A nanobody against a phage tail assembly protein

The target, a phage tail assembly protein: MNKYLPINIVLQVAKEFDGKELTQLTMRPPTTNDVILSQHHATRVLADGSSHMNEAEAEMHLFAALTGTTREFIGQLEYYDYTQLGKGYDCFLLPLPQYAARCALLFPDSAMESHSPSSEASASESSATGLTTAES

The starting nanobody, numbered sequentially along its chain: EVKLVESGGGLVQPGGSLRLSCAASGSTSIMDFMGWYRQTPGKQRDLVADIGRHGSILYGDSVKGRFTISRDNTKNTVYLQMNSLKPEDTAVYYCYGYLASGGNYWGQGTQVTVSS

Computed backbone of the complex, before any changes:
């Protein structure tokens, strides 16, 4: 795999969005603009002219953008389902070889129905394929 | 700049337990991934476990079911609970951190020795 691809996340609790019942969300790879715009949406300018960015709000805006939904919809997900979006997002932060290995382990059925969305906490990858070669 | 500080190593009998901790200091960002590798003399560092900022976890095959990794993002700290220790777990354990924006960071290592 030589590029980042969307990750399908199956919801334990289906939710309605735009008149449709969604049983899964597809998270596309983030661009720099996705990250910057989400931070902008979560930033307030204070009375002294300084700014404050709410990281939790920024993440919800980011996940909304990446899944093609809204911050409000993301906020209505069951918390377990929200955490699965976060685990999908973690994959996109890795270089391509490590992304491919971790994504295949955690989301093996992006093209097929997943039988183990809840088994991720016990899931493991073969050692060393992604994180052993970097030097500080 | 960024420093990884390990603690919790030591000597323990087979079947015993140890808990390792590692805090990242000097970083303006929460680490994207944190974890541990271990090394015996003359061998490469092997992955023990890592954990992403959103809780995605990877274990090395030899430690599955015996070790548990966790992290506290408010302290930029990762923990490794090592149970049912075996002589084969004897190694220097290195804390590992990763930032997509900054690359890889390594601690100085802490010795874990499992001996009767």
């Amino acid at each position: 795999m030589n590029k980042y691809l969307p990750i399908n996340i199956v919801l334990q609790v289906a939710k309605e969005f735009d008149g449709k019942e969604l049983t899964q969300l597809t998270m596309r790879p983030p661009t720099t603009n996705d990250v910057i715009l989400s931070q902008h949406h979560a930033t307030r300018v204070l009375a002294d002219g300084s700014s404050h960015m709410n990281e939790a709000e920024a993440e919800m805006h980011l996940f909304a953008a990446l899944t093609g939904t809204t911050r409000e919809f993301i906020g209505q997900l069951e918390y377990y389902d929200y955490t699965q979006l976060g685990k999908g997002y973690d994959c996109f932060l890795l270089p391509l070889p490590q992304y491919a290995a971790r994504c295949a382990l955690l989301f093996p059925d992006s093209a097929m129905e997943s039988h183990s969305p809840s088994s991720e906490a016990s899931a493991s990858e073969s050692s060393a394929t992604g994180l052993t070669t970097a030097e500080s | 700049e960024v420093k990884l500080v390990e603690s919790g190593g030591g000597l323990v009998q087979p079947g015993g337990s140890l808990r390792l901790s590692c805090a990242a200091s000097g970083s303006t960002s929460i680490m994207d991934f944190m974890g541990w590798y271990r090394q015996t003399p003359g061998k490469q560092r092997d992955l023990v476990a890592d954990i992403g900022r959103h809780g995605s976890i990877l274990y090395g095959d030899s430690v599955k079911g015996r070790f548990t990794i966790s992290r506290d993002n408010t302290k930029n700290t990762v923990y490794l609970q090592m149970n049912s220790l075996k002589p084969e777990d004897t190694a220097v354990y290195y804390c590992y951190g990763y930032l997509a924006s900054g690359g890889n960071y390594w601690g100085q290592g802490t010795q874990v020795t499992v001996s009767s």

Nothing was tested at the bench; all structures and effects on binding were computed.

After Y96→M/Y98→W, both in CDR3, the binder likely bound far more loosely. Its Y96 had rested against target L131, and its Y98 had hydrogen-bonded to the backbone of target L93. The variant could not be placed reliably on the target. Tryptophan lacks the tyrosine hydroxyl, which may have mattered, but the swaps came together and neither could be blamed alone.

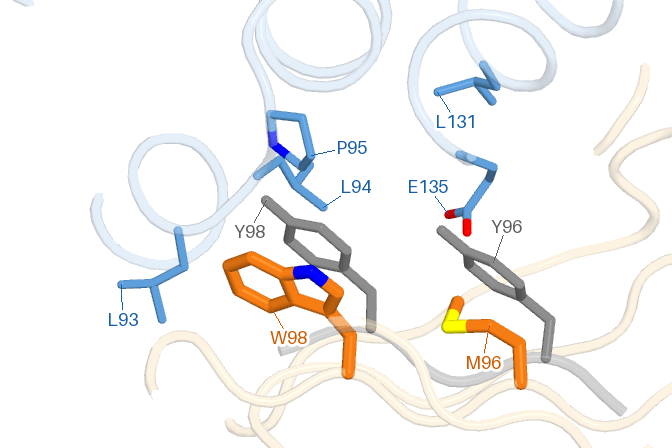
Y96→M/Y98→W near target L93, L94, P95 and L131, with old side chains in gray, new ones in orange and target residues in blue. Here and below, any dashes link polar atoms that lie close in one sampled model; the description keeps to bonds found in a majority of the models.

For F33→M in CDR1, the computed result was much weaker binding. The phenylalanine had lain against target D90, L94 and R102, and with methionine no convincing binding position emerged. A flat ring can cover a leucine and meet an arginine's charged group, which a flexible chain probably did less well.

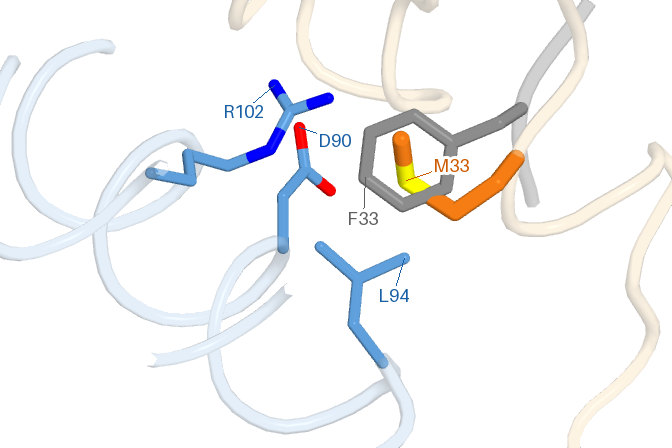
F33→M with target D90, L94 and R102.

When we introduced R53→S/Y96→M, what we saw was tighter predicted binding, and this variant became the running best. In CDR2, position 53 only grazed target D90 before and after, while M96 did not maintain the tyrosine's contact with target L131. The binder shifted: its S56 gained packing and a backbone hydrogen bond with D90, and its H54 gave up packing against target E59 and a bond to the backbone of target G86. The gain could not be assigned to either swap, but methionine at 96 was evidently tolerable, which cast suspicion on the earlier Y98→W.

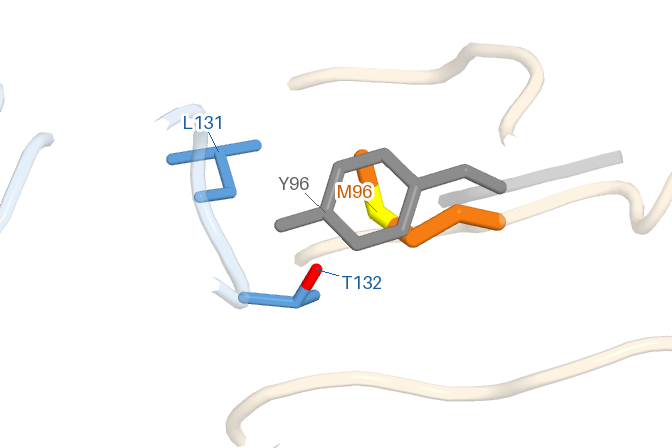
Y96→M with target L131 and T132.

H54→F in CDR2 was likely a large setback for binding. The histidine had hydrogen-bonded to target E59 and D90 while nestling against G86, Y89 and D90, all in helices. With phenylalanine, the modelled placement became uncertain. The new ring had no nitrogens to offer those acidic side chains, a plausible cause of the loss.

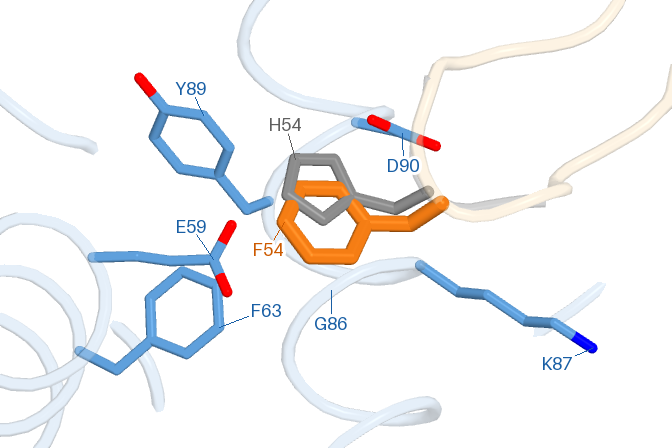
H54→F among target E59, F63, G86, Y89 and D90.

Incorporating A100→D in CDR3 was predicted to reduce affinity sharply. The alanine had only brushed target L93, yet the variant had no dependable position on the target. So light a contact explained little, though a charge beside a leucine may have been costly to strip of water.

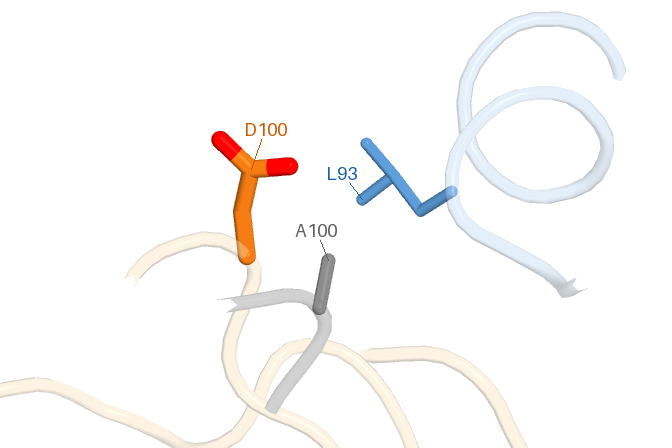
A100→D beside target L93.

After F33→Y, the binder likely held the target much more loosely. The swap merely added a hydroxyl to the ring that had met target D90, L94 and R102, yet no trustworthy complex resulted. Being aromatic was apparently not enough, and the site may have had no room for an extra polar group.

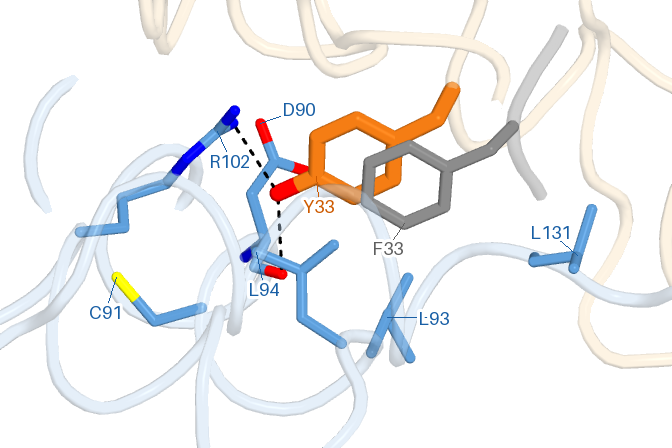
F33→Y with target D90, L93, L94 and R102.

Computed for Y98→Q was far weaker binding. In the running best, this tyrosine bonded to the backbone of target L93 and leaned on target P95; with glutamine, the binder's placement was in doubt. Glutamine can donate a hydrogen bond, but it is shorter and has no ring. Taken with the tryptophan variant, this suggested that the position needed both ring and hydroxyl.

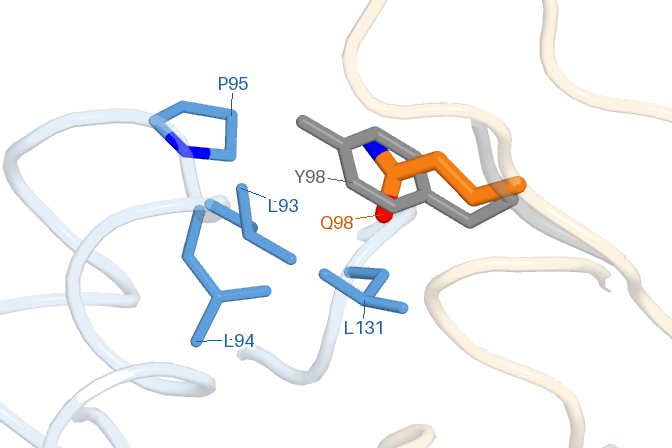
Y98→Q near target L93, L94, P95 and L131, with the variant overlaid on the earlier design's pose.

When we introduced N104→S in CDR3, the prediction was tighter binding, and the swap joined the running best. The asparagine had scarcely reached target T132, and the serine showed no consistent contact at this stage. The binder moved, however, and its L58 in CDR2 came to rest against target R102. The smaller side chain may have let the binder settle differently, since its own contacts did not explain the gain.

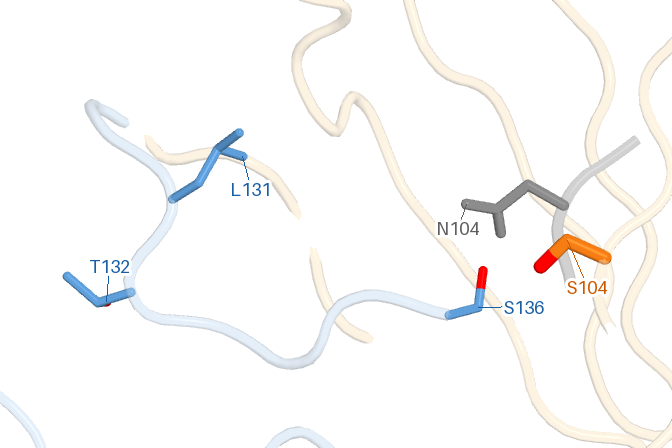
N104→S near target L131, T132 and S136.

F33→R/L58→M was likely a major step backward in affinity. The binder's F33 had covered target D90, L94 and R102, and its L58 had lain against target R102 and L105. The variant yielded no credible arrangement on the target. An arginine at 33 would bring positive charge close to R102 and remove the ring, but the methionine might also have contributed.

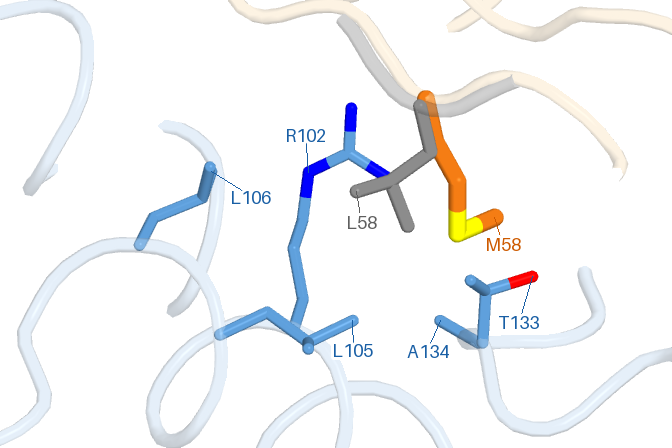
L58→M near target R102, L105 and L106, with the variant superimposed on the earlier design's pose.

Incorporating G55→F in CDR2 boosted predicted affinity, and the swap was carried forward. The glycine had made only glancing contact with target K87 and D90. With phenylalanine, the binder shifted and the backbone at 55 hydrogen-bonded to D90. The ring itself gained no clear partner, so any benefit may have been indirect, perhaps through restraining a loop that glycine had left flexible.

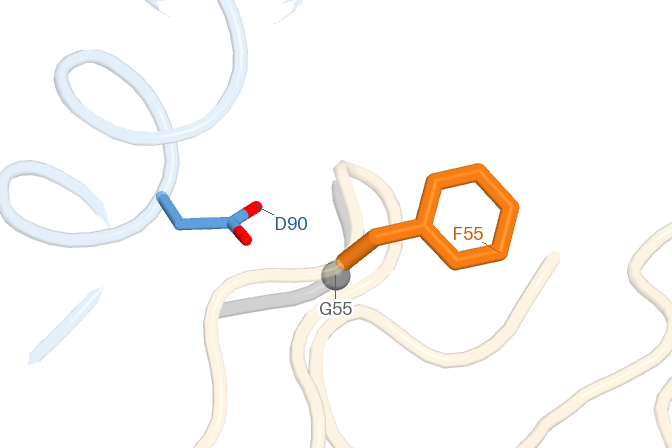
G55→F beside target D90.

After H54→F/F55→G, the binder likely bound far less tightly. F54 kept the histidine's packing against target G86, Y89 and D90 and added E59 and F63, but lost the side-chain hydrogen bonds to E59 and D90. Both positions retained their backbone bonds to D90, so the bond at 55 did not require phenylalanine. The lost histidine bonds were a likely culprit, though undoing a favorable swap could also have hurt.

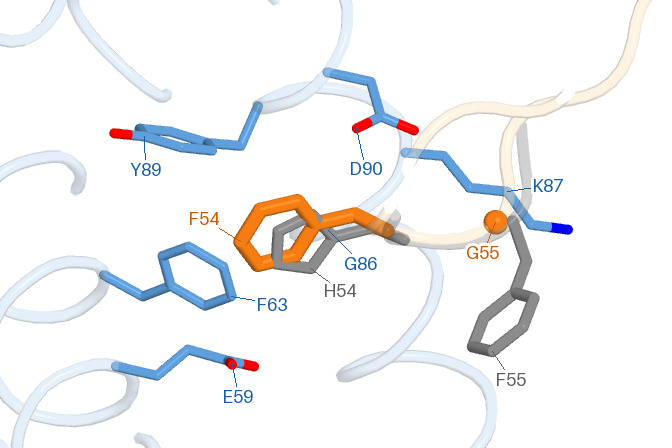
H54→F/F55→G among target E59, F63, G86, K87, Y89 and D90.

For S53→E, the computation gave much weaker binding. The serine had sat at the fringe of target D90, whereas the glutamate placed a negative charge near target E59. The binder's S56 also lost its packing and backbone bond with D90, and its L58 came away from target R102. Repulsion from this acidic patch probably unsettled the neighboring CDR2 contacts.

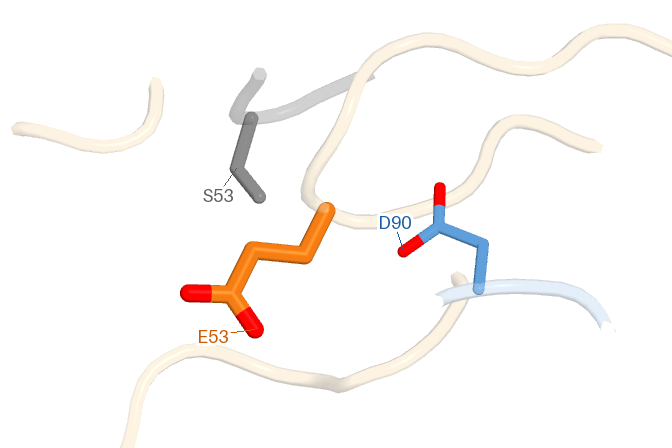
S53→E near target D90.

When we introduced F33→V, we saw far looser binding in the prediction. Where phenylalanine had pressed against target D90, L94 and R102, valine only skimmed L94 and R102. It was hydrophobic but apparently too short. Along with the other replacements here, this pointed to a site closely matched to the size and shape of phenylalanine.

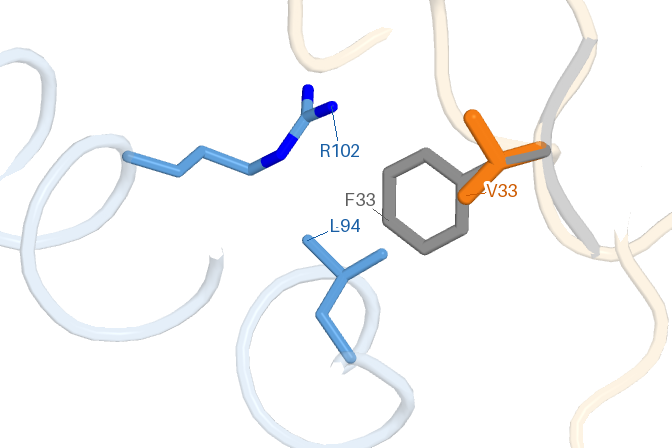
F33→V with target L94 and R102, the old binder overlaid on the new pose.

L58→F was likely a serious setback for binding. The leucine had fitted against R102 and L105 on a target helix, but with phenylalanine the binder shifted and hardly reached either. The larger side chain made less contact, perhaps because a rigid ring could not sit where the branched leucine had.

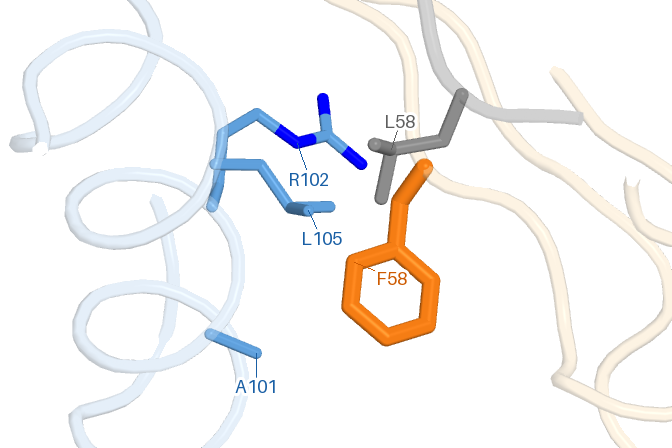
L58→F with target A101, R102 and L105.

Incorporating H54→F, this time with F55 in place, reduced predicted affinity, clearly though less severely than before. The ring again lay against target E59, F63, G86, Y89 and D90 and the backbone bond to D90 survived, but the side-chain bonds to E59 and D90 were gone. As this swap came alone, it supported the inference that broader packing could not replace the histidine's polar contacts. The running best stood.

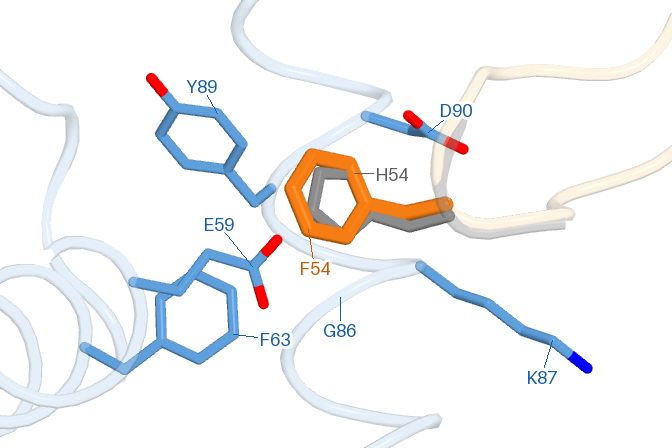
H54→F with target E59, F63, G86, K87, Y89 and D90.

The best design overall carried R53→S/G55→F/Y96→M/N104→S. It was predicted to bind far better than the starting nanobody, and its interface was modelled with confidence.

Its sequence: EVKLVESGGGLVQPGGSLRLSCAASGSTSIMDFMGWYRQTPGKQRDLVADIGSHFSILYGDSVKGRFTISRDNTKNTVYLQMNSLKPEDTAVYYCMGYLASGGSYWGQGTQVTVSS

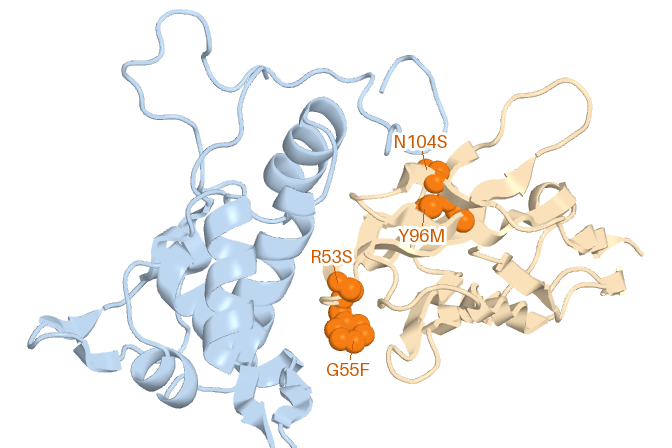
The whole final complex, with the target in pale blue, the binder in pale orange and side chains that differ from the start as orange spheres.

What the predictions favored, above all, was a binder that engaged target D90 and R102 from several sides. That meant phenylalanine at binder position 33, against both residues and L94, and histidine at 54, hydrogen-bonding to E59 and D90. It also meant leucine at 58, against R102 and L105, and tyrosine at 98, bonding to the L93 backbone and lying against L94 and L131. The binder's D50 formed a salt bridge with R102, its S56 bonded to both D90 and R102, and its D32 rested on L93, though none of these was varied.

The favorable swaps fell at positions that had made light or dispensable contacts: small serines at 53 and 104, phenylalanine at 55 and methionine at 96, with those at 53 and 96 helping only as far as a joint swap could show. In the final model, the binder's M96 rested on target L131 and its S104 bonded to that residue's backbone, while framework Y37 and W106 lay against target T132. The predictions argued against acidic side chains at binder positions 53 and 100, a bulky ring at 58, a ring unable to hydrogen-bond at 54, and every replacement tried for F33 or Y98.